Engineer: The target is a BON domain-containing protein from Sinorhizobium: MSDTSNIFHVFPKKTKKRSEEPDIETAVTQALSSTGALDASYVFVTADGAEVTLAGWVHTRREIATAIDIACSVSGVRAVRNELSLD

The starting binder is a nanobody: DVQLVESGGGLVQPGGSLRLSCAASGDIRSFDTLGWYRQAPGKQRELVATIARGDDINYADSVKGRFTISRDNAKNTVYLQMNSLRPEDTAVYYCNAQKQKTSNIVILYWGQGTLVTVSS

How does it sit on the target?

Analyst: Mostly through its CDR3 loop. Numbering sequentially along each chain, without an antibody scheme, binder N104, V106 and L108 make backbone-to-backbone hydrogen bonds with target N82, V80 and R78 respectively, much as neighbouring strands pair. Binder I105 rests against target R81, binder L108 nestles against target C72, V77 and R78, and the binder's framework Y37 meets S73 on a target helix. All structures and outcomes here are computed predictions, and measured binding could differ.

Engineer: What does I105L, in the binder's CDR3, do?

Analyst: It ranks far higher than the start and becomes the current lead. Leucine lies against target R81, as isoleucine does. Elsewhere, binder R45 gains contact with target S75, and binder W110 hydrogen bonds to the backbone of target V77. A subtly different side-chain shape may let the binder settle better, though the local contact doesn't explain so large a gain.

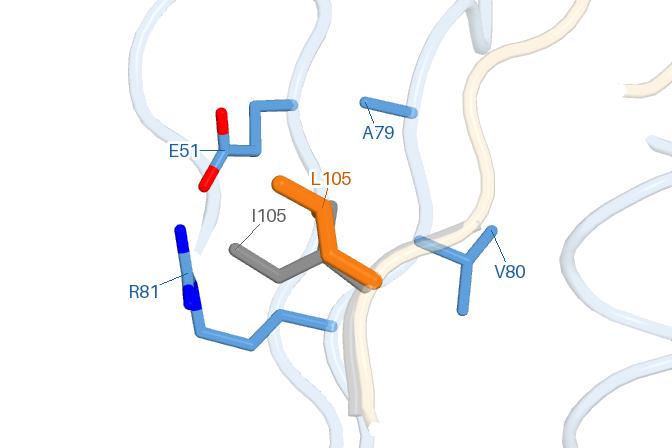
I105L near target E51, A79, V80 and R81, with the old side chain gray, the new one orange and target residues blue. Each close-up shows one of several predicted models, with close polar atoms joined by dashes; the text follows the consensus of the predictions, so the two can differ.

Engineer: And tryptophan at that position, L105W?

Analyst: That variant scores far below the current lead. Leucine has a defined place against target R81, but with tryptophan the binder cannot be placed reliably. The double ring may be too bulky, although there are no dependable contacts to confirm it.

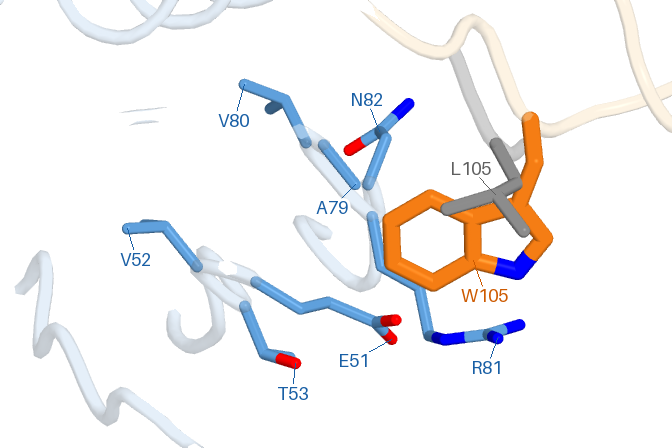
L105W laid onto the earlier design's pose, near target E51, T53, A79 and R81.

Engineer: What about Q98W, also in CDR3?

Analyst: It ranks much lower. Binder Q98 only grazes target C72, and tryptophan finds no lasting contact, even though binder W110 picks up target S73. The mutation seems to add a large hydrophobic group without giving it a partner.

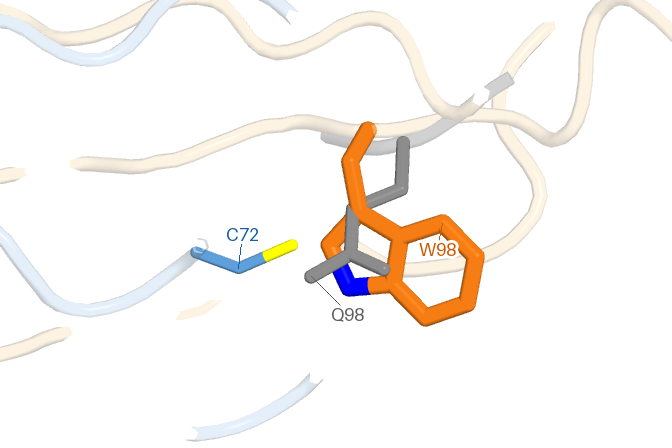
Q98W beside target C72.

Engineer: How does the binder take L108R?

Analyst: It falls far below the current lead. In the lead, L108 sits against target C72, R78 and A79 and pairs with the R78 backbone, whereas the arginine variant has no trustworthy pose. A charged group is probably a poor fit for this largely nonpolar spot, particularly beside a target arginine.

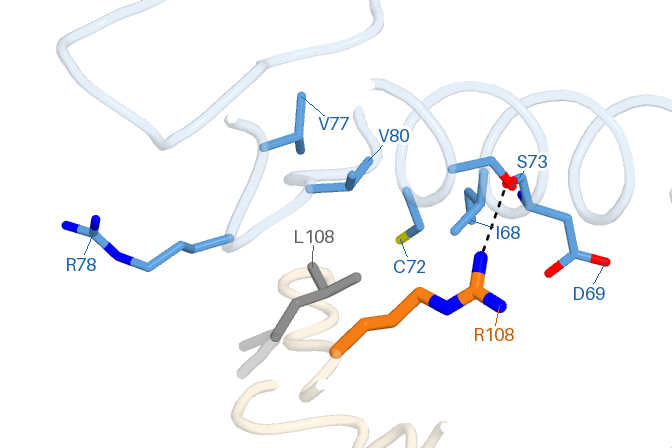
L108R among target I68, C72, V77, R78 and V80.

Engineer: What happens with N104F in CDR3?

Analyst: The variant ranks far lower. Phenylalanine keeps the backbone pairing and packing with target N82, but loses the additional hydrogen bond that asparagine makes to that residue's backbone. A phenyl ring cannot replace an amide's hydrogen bonding, which suggests that the polar side chain helps fasten this end of the pairing.

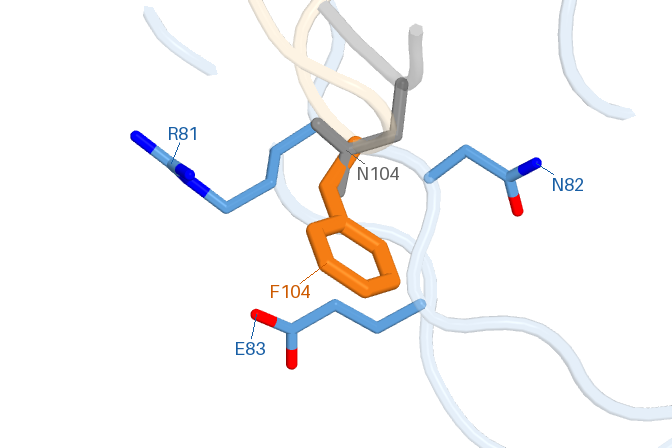
N104F beside target R81, N82 and E83.

Engineer: Suppose the binder carries L105T.

Analyst: Then it scores below the current lead. Threonine still touches target R81, but binder L108 loses target A79, and binder W110 loses its bond to the target V77 backbone. A small, polar side chain may support the surrounding loop less well than leucine.

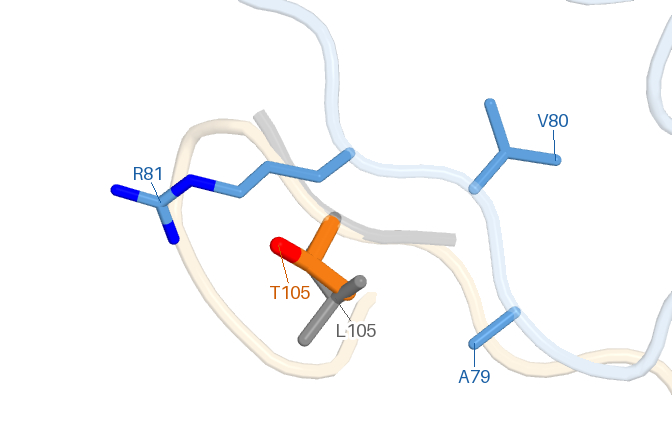
L105T near target A79, V80 and R81, with the old binder laid onto the new pose.

Engineer: And L105F?

Analyst: It ranks lower, so leucine stays. The ring reaches beyond target R81 to E51, A79 and V80, and binder V106 gains packing against target V80, while binder R45 loses target S75. Accommodating the ring may shift the binder at a cost that the wider contact doesn't repay.

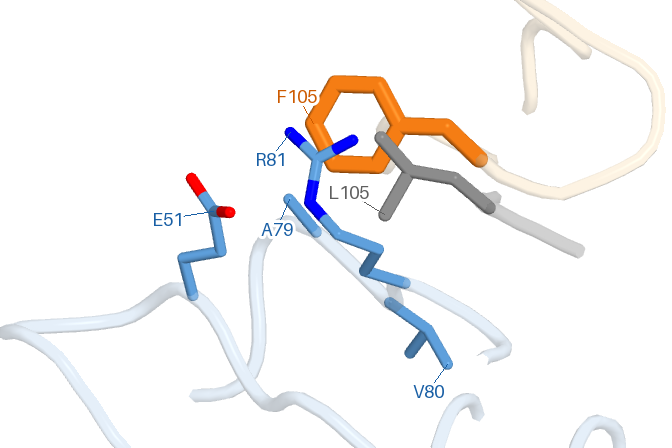
L105F near target E51, A79, V80 and R81, with the old binder laid onto the new pose.

Engineer: What does Q98R do in CDR3?

Analyst: This one scores above the current lead and is carried forward with I105L. Where glutamine merely brushes target C72, arginine lies against it and forms a salt bridge with target D69. Its length and positive charge appear to suit this acidic site on the helix, outweighing the lost contact between binder L108 and target A79.

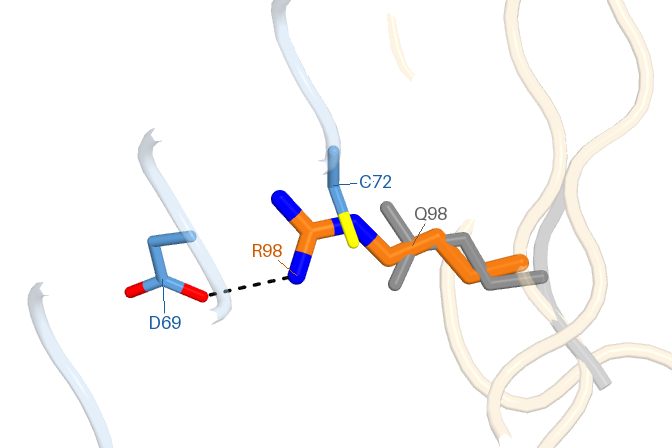
Q98R with target D69 and C72.

Engineer: How does L108F fare on that binder?

Analyst: Lower than the current lead. Phenylalanine preserves the backbone bond to target R78 and the packing with C72 and R78, while trading V77 for A79 and V80. Binder N104 gains a hydrogen bond to target R81, and binder W110 reaches target C72. However, binder Y37, R45 and R98 lose their packing against target S73, S75 and C72 respectively. The larger ring plausibly disturbs how the binder sits along the helix.

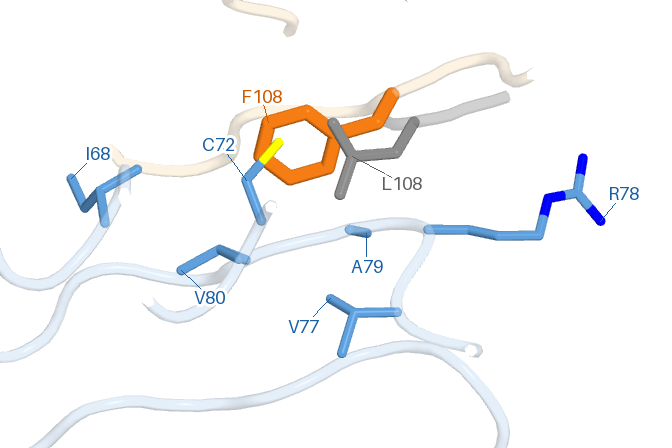
L108F among target C72, V77, R78, A79 and V80.

Engineer: What about V106Y, in the same loop?

Analyst: It ranks higher and joins the current lead. The backbone bond to target V80 is unchanged, and the differences appear in the framework. Binder Y37 and R45 gain hydrogen bonds to the backbones of target D69 and S73 respectively, and binder L47 settles against D69. Binder R45 gives up target S75, and binder W110 its bond to target V77. Tyrosine may act indirectly, favoring a pose with the framework closer to the helix.

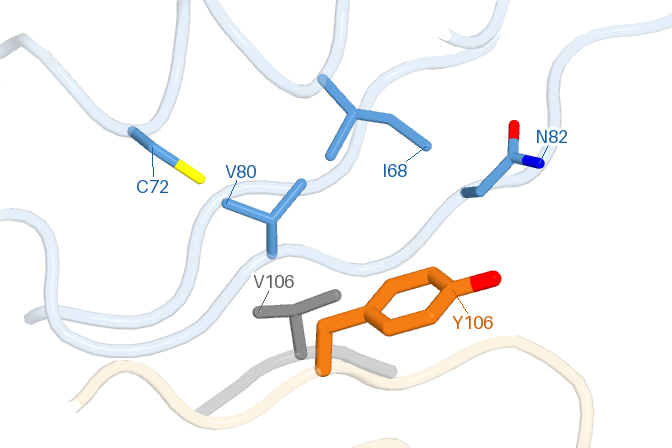
V106Y near target I68, C72, V80 and N82.

Engineer: And the CDR3 mutation T102G?

Analyst: It scores above the current lead, so it is kept too. Threonine has only a glancing contact with target R81, and glycine has no stable one, so the contacts don't explain the gain. Glycine's backbone freedom might let the loop turn with less strain.

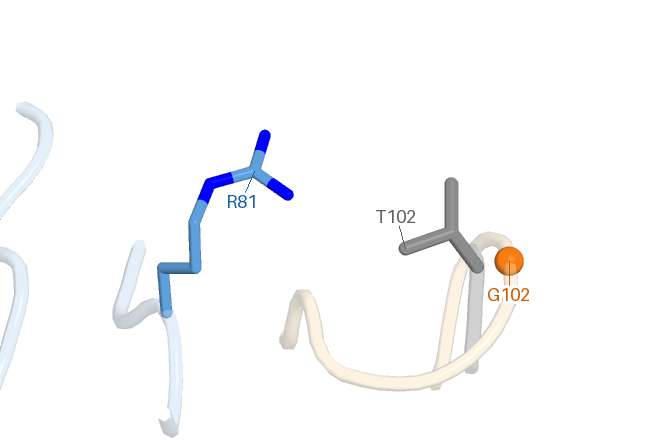
T102G near target R81.

Engineer: Over in the binder's CDR2, what does D56K do?

Analyst: The variant ranks far below the current lead. Neither aspartate nor lysine holds a contact with the target, yet binder L47 and T50 both lose their packing against target D69, and T50 loses its hydrogen bond to it. Reversing the charge may alter how CDR2 and the nearby framework face the helix. A residue can matter without touching the target.

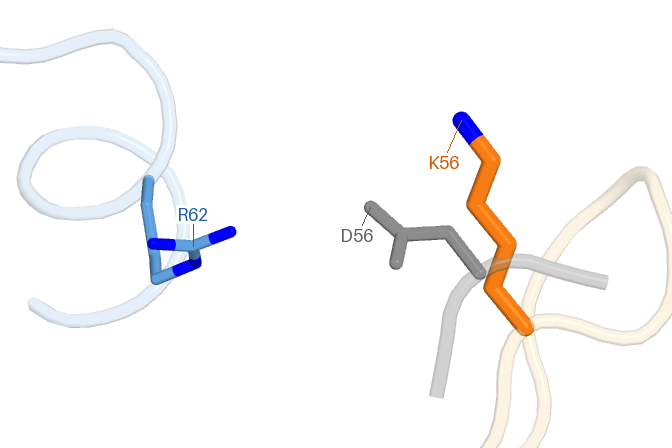
D56K near target R62.

Engineer: Back in CDR3, how does R98V compare?

Analyst: It scores much lower. In the current lead, arginine lies along target I68 and C72 and makes the salt bridge to D69, and valine keeps none of this. Binder Y37 also loses target C72 and its bond to the D69 backbone, and binder R45 its bond to the target S73 backbone. Short and uncharged, valine apparently cannot anchor this side of the interface.

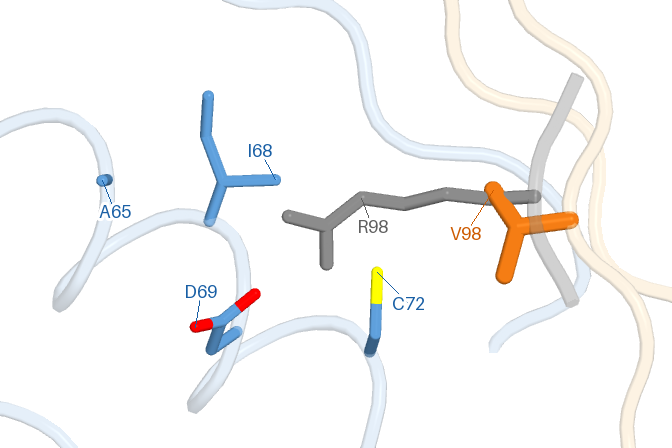
R98V with target A65, I68, D69 and C72.

Engineer: What comes of I57T in CDR2?

Analyst: It ranks about level with the current lead, which stays as it is. Binder I57 just skims target R62, and threonine makes no persistent contact. That marginal touch seems to contribute little.

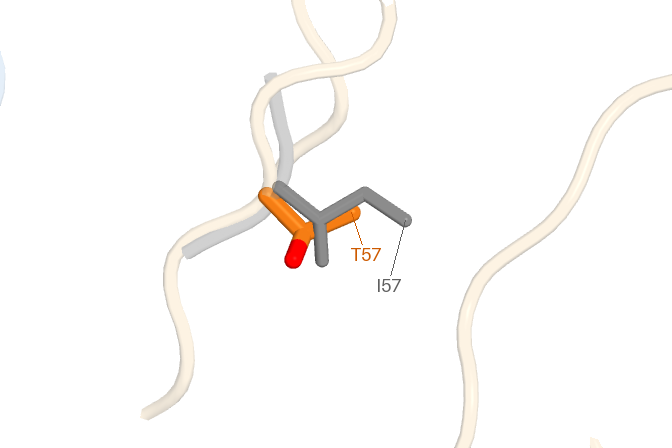
I57T, with no target residue close enough to be drawn.

Engineer: And R98D in the binder?

Analyst: That lands far below the current lead. Aspartate loses arginine's contacts with target I68, C72 and D69. Binder R45 gains a backbone hydrogen bond to target S73, but binder Y37 and T50 lose their hydrogen bonds with target D69, and Y37 leaves target C72. Repulsion from D69 could contribute, although neutral valine also ranks far lower, so losing arginine's reach and bonding may be enough.

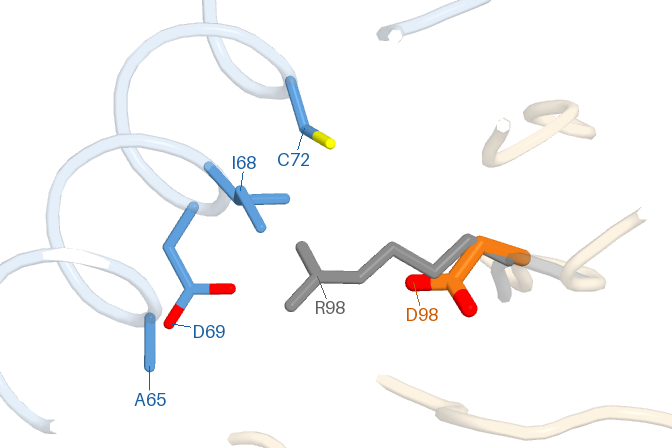
R98D with target A65, I68, D69 and C72.

Engineer: How does the binder respond to L105V?

Analyst: It scores about the same, and leucine is retained. Leucine now touches target E51 as well as R81, while valine keeps only R81, so the E51 contact looks dispensable. Valine branches near the backbone, as isoleucine and threonine do, so branching alone is unlikely to explain their lower ranks, though those comparisons involve an earlier lead.

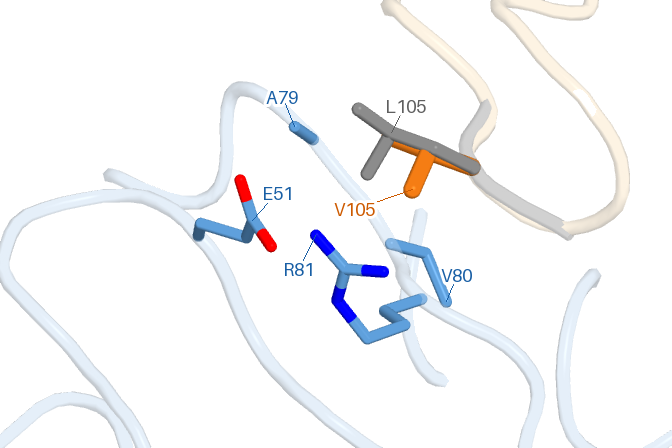
L105V near target E51, A79, V80 and R81.

Engineer: What about R98Y in CDR3?

Analyst: It ranks below the current lead. Tyrosine keeps the packing against target I68 and C72, but a hydrogen bond to D69 replaces the salt bridge, and binder N58 loses its own bond to D69. The drop is smaller than with valine or aspartate, suggesting that reach and a polar tip recover part of arginine's contribution, while the positive charge adds more.

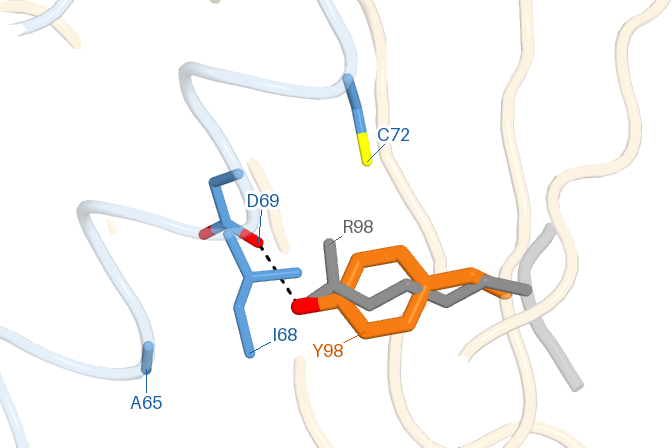
R98Y with target A65, I68, D69 and C72.

Engineer: Which design is best overall?

Analyst: The one combining Q98R, T102G, I105L and V106Y. It ranks far above the start, and its interface is predicted with confidence. Its sequence is: DVQLVESGGGLVQPGGSLRLSCAASGDIRSFDTLGWYRQAPGKQRELVATIARGDDINYADSVKGRFTISRDNAKNTVYLQMNSLRPEDTAVYYCNARKQKGSNLYILYWGQGTLVTVSS

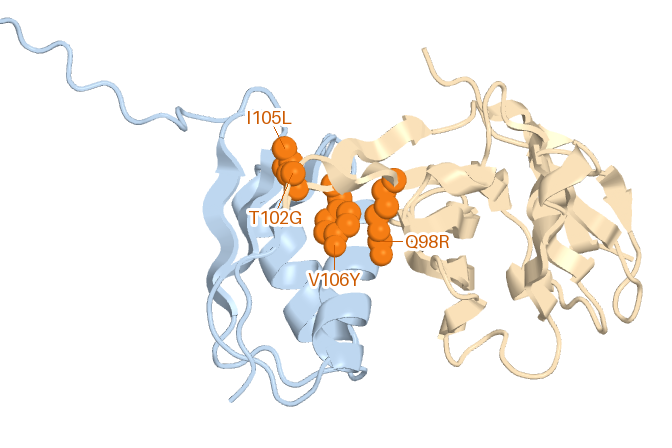
The whole final complex, with the target pale blue, the binder pale orange and the side chains that differ from the start as orange spheres.

Engineer: So what does this target want from a binder?

Analyst: The predictions favor a CDR3 that pairs its backbone with target R78, V80 and N82. Along that stretch of the binder, they prefer a hydrogen-bonding asparagine at 104, leucine or valine at 105 against target R81, and leucine at 108 against target C72, V77 and R78. They also favor glycine at 102 and tyrosine at 106, which rests against target I68 in the final complex.

On the target helix, D69 is the focus. The favored binder reaches it with a long, positive arginine at 98 and surrounds it with Y37, L47, T50 and N58, while binder R45 bonds to the backbone of target S73.

The binder changes expected to weaken binding are aromatic rings at 104, 105 or 108, threonine or a return to isoleucine at 105, arginine at 108, lysine at 56, and neutral or acidic replacements for R98. Extra local contact is not favored when it costs the binder its fit along the helix.